The target is a CAP domain-containing protein from Paracoccus.

Target sequence: MGRGHIQTLLIAAWLALPPQSGLPQEASTAQCTPLPPERLSAALQIINRSRSAQGASPLSLHPVLVQAASQQACRMAWQGRLDHGSPPSQRLRSMGYRTSIAAENIGVGPRDENTMVATWMQSPPHRANLVNGRLRDAGLAWAIAANGQTYWALILAAPR

Starting minibinder sequence: MEIIKVKLKDEIVEMSKEEFKEFLKFMQENVGFDMDEEGIKELIENGNDYLYEMYKEFKKSKK

A model of the two together, with the target as the first chain:
């Protein structure tokens, strides 16, 4: 949910659907499908161009971080809430990625990764995470909530 | 109360251990950034422009 109406108002396509009847809601569940690898790579190239402009080393995609981002986006979509939850470094360590430093950008609304990255670049704290030169690896994912809202997570970290 | 010295950019900022914990919580919750104990020790000792900028945002949030 982050900051007020902007999250909600960026989604012009939501529908006023009737409540589902009393069945368990497989149709109400989040859709947690991974982004195709070429789209992940393309988003990372956009981020790495900005990092190069700041003198930071390029990020590499890392499968553990992609999985962690997917779990996070999926959690937010299931809950219908935009929040960081537990610390990203703690989540990564529990998945076998040893790290002393992690960062996470989250978002709600964009329908594609290019729009999500552009939105983060326009926000100073989110941009600072994207260009932080101490971070080495990245993972990006999204999920679609039952109401059609999209949730995004980008996790960044450096291996110990 | 215990006072810690944190190097932020080229400055030494003194804060209570309690305020430092609040700063780290602010970082996790509002910025999505966190470190374990080893990372904290490295940043405290070596300074960081990123942390200095975020510390300024943290202080604004406390007004």
């Amino acid at each position: 949910m982050g900051r007020g109406h902007i999250q909600t108002l960026l989604i012009a396509a939501w529908l006023a659907l009737p409540p589902q009847s009393g069945l368990p809601q497989e149709a109400s569940t989040a859709q947690c499908t991974p982004l195709p690898p070429e789209r992940l790579s393309a988003a990372l190239q956009i981020i790495n161009r900005s990092r190069s402009a700041q003198g930071a080393s390029p990020l590499s995609l890392h499968p553990v971080l992609v999985q962690a981002a997917s779990q996070q986006a999926c959690r937010m979509a299931w809950q219908g809430r935009l929040d960081h939850g537990s610390p990203p470094s703690q989540r990564l360590r529990s998945m076998g990625y040893r790290t002393s430093i992690a960062a996470e950008n989250i978002g709600v609304g964009p329908r594609d990764e290019n729009t999500m990255v552009a939105t983060w670049m326009q926000s100073p704290p989110h941009r600072a995470n994207l260009v932080n030169g101490r971070l080495r690896d990245a993972g990006l994912a999204w999920a679609i909530a039952a109401n059609g809202q999209t949730y995004w997570a980008l996790i960044l970290a450096a291996p110990r | 109360m215990e006072i810690i010295k944190v190097k932020l950019k080229d400055e030494i900022v003194e804060m209570s251990k309690e305020e430092f914990k609040e700063f780290l919580k602010f970082m996790q919750e509002n910025v999505g950034f966190d470190m374990d104990e080893e990372g904290i020790k490295e940043l405290i000792e070596n300074g960081n422009d990123y942390l200095y900028e975020m510390y300024k945002e943290f202080k604004k949030s406390k007004k």

All structures and changes in binding described here come from calculation, not experiment.

What happens with E29->A/F33->E/D36->K in the binder? Helix residue E29 grazes target H84, strand residue F33 rests on target I101 and A103, and loop residue D36 forms a backbone hydrogen bond with target S100 and a salt bridge with target R160.

Prediction: The calculation strongly disfavors this mutant and finds no reliable pose. A charge on a nonpolar patch and a lysine facing arginine are both plausible causes. The starting sequence remains the working design.

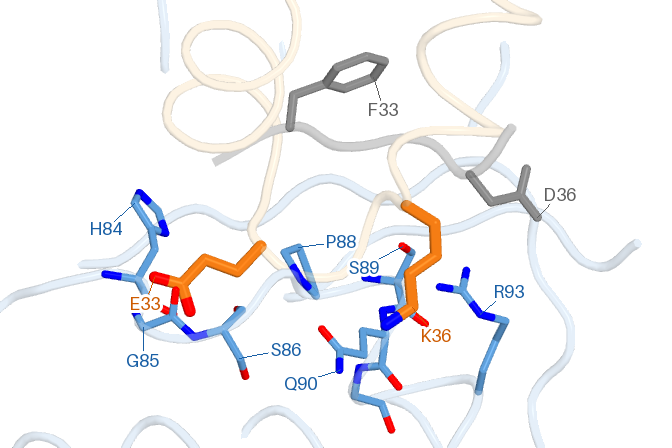
F33->E/D36->K overlaid on the earlier pose near target H84, P88, S89 and R93, with old side chains gray, new ones orange and target residues blue. The close-ups each come from a single predicted structure, whose polar contacts are dashed; only those that persist from model to model count as bonds in the text.

What about Q28->K/D34->L? Helix residue Q28 touches target P87. Strand residue D34 lies against target P87, P88 and S89, hydrogen bonds to S89, and pairs its backbone with target A102.

Prediction: The pair is strongly disfavored, with no dependable placement. Leucine has no side-chain oxygen for S89, which may matter, though K28 could contribute.

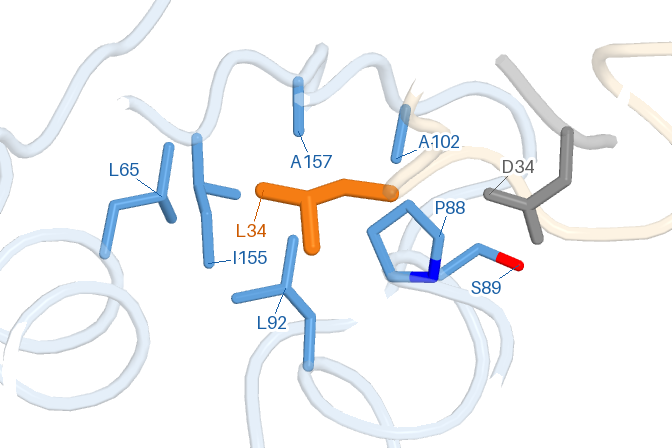
D34->L overlaid on the earlier pose near target P88, S89 and A102.

How does D34->N fare alone, at the position that hydrogen bonds to target S89?

Prediction: It is disfavored, and the pose becomes uncertain. Asparagine is nearly the same size as aspartate, so the site probably prefers the charged carboxylate, with both oxygens able to accept hydrogen bonds.

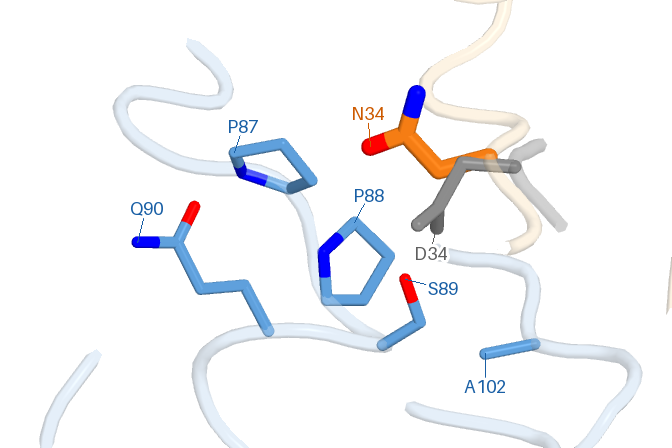
D34->N beside target P87, P88, S89 and A102.

What if it comes as part of E29->M/D34->N/E38->Q? Besides E29's light contact with target H84 and D34's bonds to S89, this involves helix residue E38, which forms a salt bridge with target R160.

Prediction: This mutant is strongly disfavored and has no convincing pose. It does worse than D34->N alone, perhaps because the charge facing R160 is reduced, although M29 may share the blame.

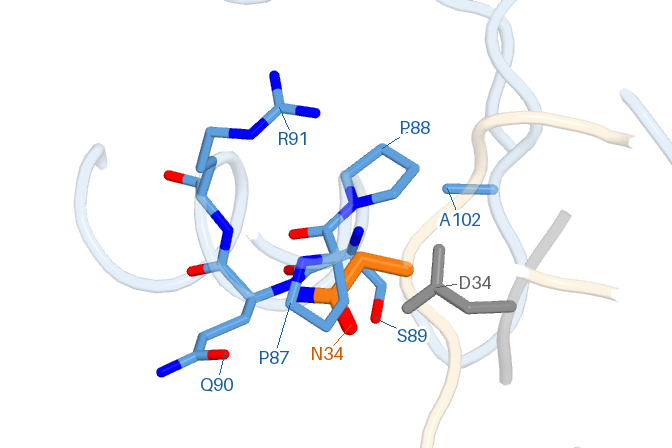
D34->N overlaid on the earlier pose near target P88, S89 and R91.

What follows from G32->R/Y50->I? Loop residue G32 makes a backbone hydrogen bond with target E104, while helix residue Y50 contacts target A128 and hydrogen bonds to target N129.

Prediction: The calculation disfavors the pair and cannot place it confidently. Glycine's small size or backbone freedom may be needed next to E104, but the two effects are not separated.

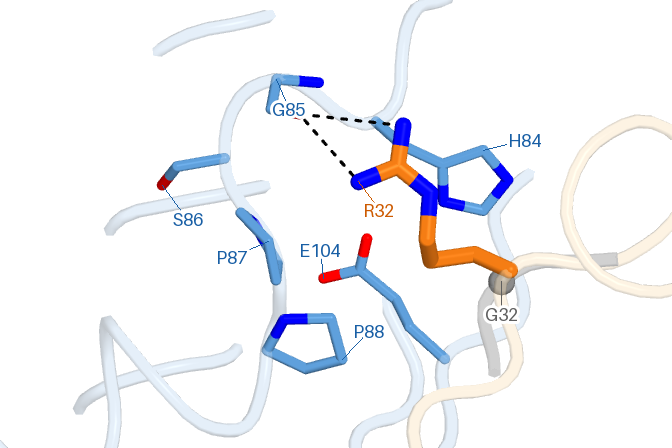
G32->R near target H84, P87 and E104.

How does V31->H/F33->L/Y50->N compare? V31, in a helix, hydrogen bonds through its backbone to target N129. F33 covers target I101 and A103, and Y50 meets target A128 and N129.

Prediction: This mutant is strongly favored and becomes the working design. H31 keeps the backbone bond and adds contact with target P125, L33 covers the same patch as before, and N50 lies against target V131 and N132. Binder E53 now reaches target P124, while binder E42 loses its salt bridge to target R134. A closer fit along the target's P124 to N132 stretch may explain the gain, though no single substitution can be credited.

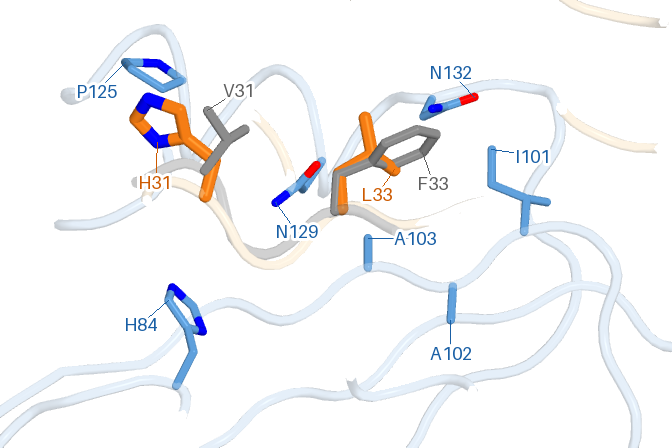
F33->L/V31->H with target I101, A103, P125 and N129.

What does H31->R/D34->Q do? H31 rests on target P125 and bonds to N129, and D34 bonds to target S89 and A102.

Prediction: The calculation strongly disfavors it, leaving the pose unresolved. Glutamine is neutral and longer than aspartate, so it probably suits S89 poorly, and arginine may miss the ring contact with P125.

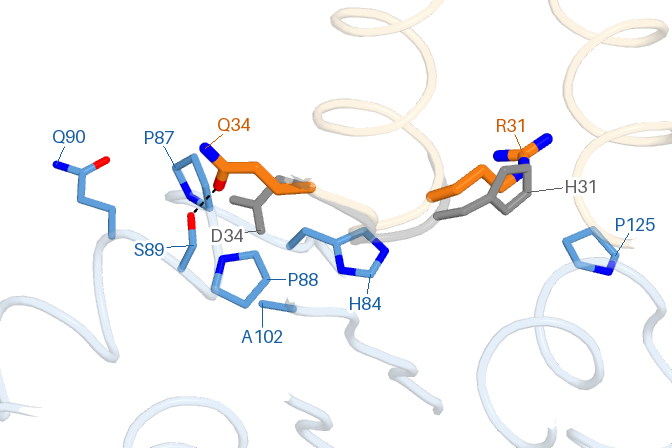
D34->Q/H31->R near target H84, S89, A102 and P125.

Does E29->D matter, where the glutamate only brushes target H84?

Prediction: The calculation is essentially indifferent, and the working design keeps E29. Aspartate makes the same marginal contact, consistent with a conservative change at the edge of the interface.

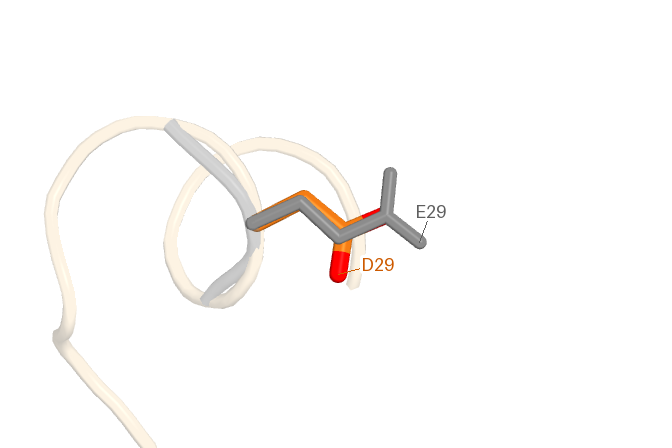
E29->D, with no target residue close enough to be drawn.

What is the effect of L43->F/N50->V? Helix residue L43 now just skims target R134, and N50 touches target V131 and N132.

Prediction: The pair is favored and carried forward. F43 is still only at the fringe of R134, while V50 contacts target A128 and N132. A compact nonpolar group may suit A128, but the phenylalanine could also help, perhaps within the binder's own fold.

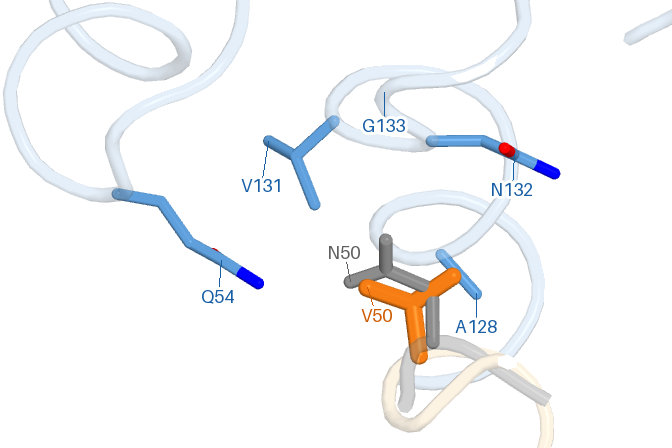
N50->V beside target A128, V131 and N132.

How about D36->W/F43->A/E57->D? D36 holds target S100 and R160, F43 grazes target R134, and helix residue E57 lightly touches target P125.

Prediction: Strongly disfavored by the calculation, this mutant has no trustworthy pose. Tryptophan cannot form the R160 salt bridge, and alanine at 43 may leave the binder less well packed.

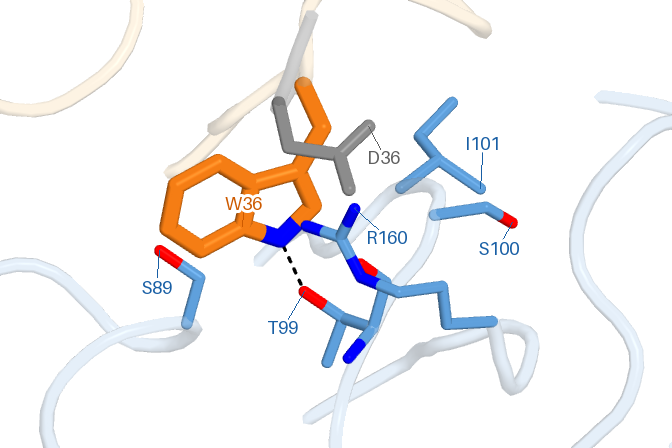
D36->W near target S100, I101 and R160.

What happens to the strand with L33->W/D34->F? L33 sits on target I101 and A103, and D34 hydrogen bonds to target S89.

Prediction: The mutant is strongly disfavored, and no clear binding arrangement emerges. Phenylalanine cannot replace the carboxylate's hydrogen bonds, and two large rings may crowd the strand pairing.

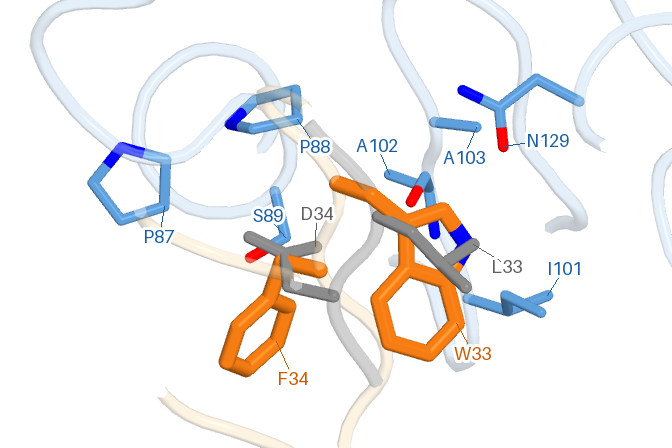
D34->F/L33->W overlaid on the earlier pose near target S89, I101 and A103.

What does V50->P bring to the helix position that touches target A128 and N132?

Prediction: The calculation favors proline, which enters the working design. P50 keeps both contacts and adds target V131. Its compact ring probably fits this surface well, and because proline is often tolerated near the start of a helix, it may stiffen the binder here without breaking it.

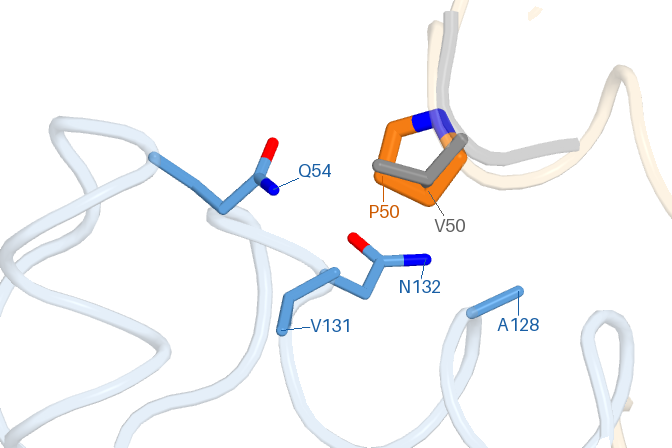
V50->P against target A128, V131 and N132.

How does G32->V/G47->W/M54->F turn out? G32 bonds to the backbone of target E104, loop residue G47 has no lasting target contact, and helix residue M54 lies on target P125.

Prediction: This combination is strongly disfavored. V32 loses the E104 bond and touches P125, F54 stays on P125, and W47 finds no steady partner. Binder H31 moves from P125 to target H84, Q28 leaves target P87, and E38 loses its salt bridge to target R160. As with G32->R, a side chain at 32 may disturb the loop, though neither mutant tests that alone.

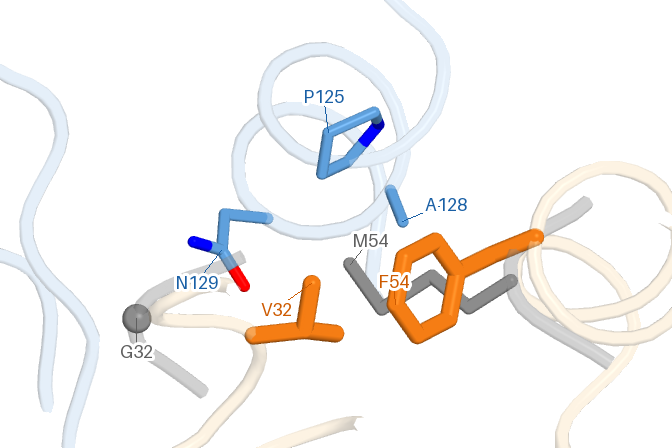
G32->V/M54->F near target P125, A128 and N129, with the old binder overlaid on the new pose.

What comes of L33->E/D36->E, given L33's contacts with target I101 and A103, and D36's with target S100 and R160?

Prediction: The calculation disfavors the pair. E33 still touches I101 but loses A103. E36 keeps the backbone bond to S100, contacts target S89, and trades R160 for a salt bridge with target R93. The likely cost is a charge on the nonpolar patch, though the changed arginine partner may count too.

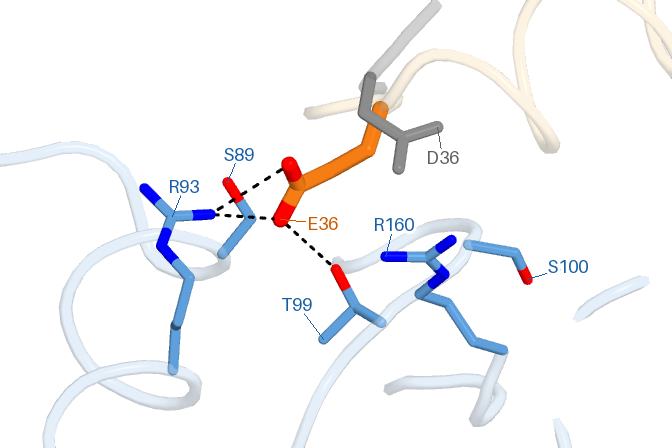
D36->E among target S89, R93, S100 and R160.

What about D34->N/E53->R? D34 bonds to target S89, and helix residue E53 leans on target P124.

Prediction: The mutant is strongly disfavored and lacks a reliable pose. D34->N was already unfavorable in the starting design, so the missing carboxylate is probably part of the cause.

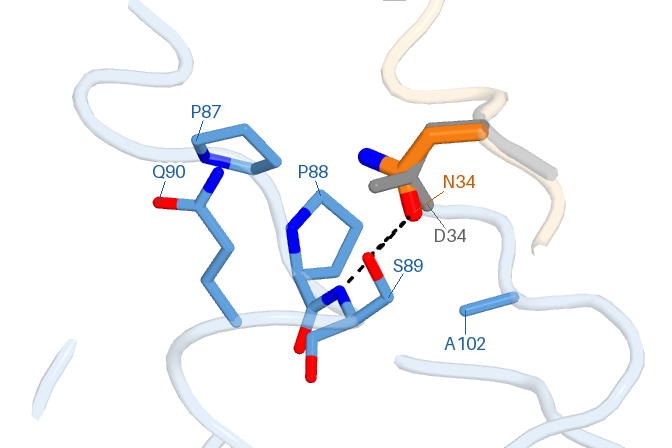
D34->N near target P88, S89, Q90 and A102.

And how does E53->R fare by itself, at the contact with target P124?

Prediction: It is disfavored, so E53 stays. Arginine still touches P124, and the contacts do not explain the loss.

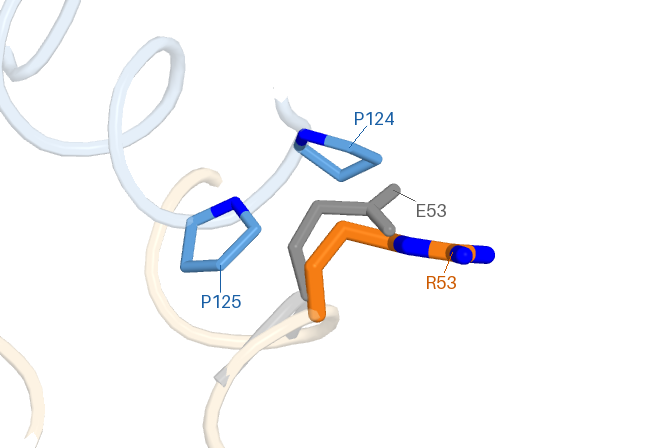
E53->R beside target P124 and P125.

The best design overall carries V31->H/F33->L/L43->F/Y50->P. The calculation strongly favors it over the start and models its interface with confidence.

Final sequence: MEIIKVKLKDEIVEMSKEEFKEFLKFMQENHGLDMDEEGIKEFIENGNDPLYEMYKEFKKSKK

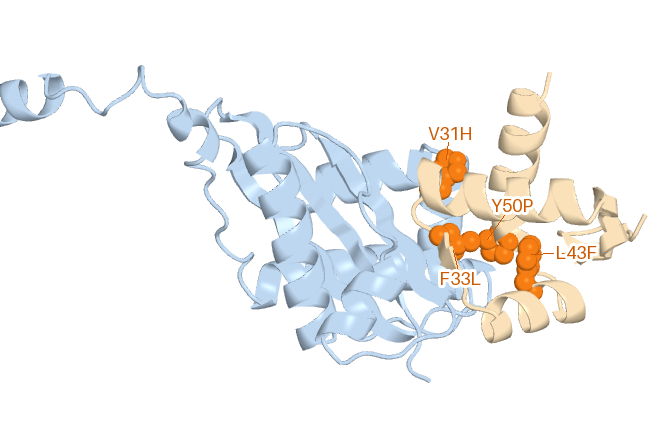
The final complex, with the target pale blue, the binder pale orange and side chains that differ from the start as orange spheres.

What does this target want from a binder? The predictions favor a short stretch whose backbone pairs with the target's strand: binder G32 with E104, D34 with A102 and D36 with S100. Along it, they favor glycine at 32, nonpolar L33 and M35 over target I101, with L33 also covering A103, and aspartate at 34 for target S89. Acidic binder residues meet the target's arginines, D36 and E38 at R160 and E42 at R134.

On the neighboring surface, the predictions favor a compact residue at 50, with proline the best of those tried, against target A128, V131 and N132. Binder H31, M54 and E57 surround target P125, E53 touches P124, and N48 hydrogen bonds to N132. Position 29 accepts either acid.

The clearest things to avoid are losing the aspartate at 34, even to asparagine, and placing arginine at 53. A side chain at 32, a charge or tryptophan at 33, and replacing D36 or E38 also look unfavorable, though these were tested only alongside other substitutions.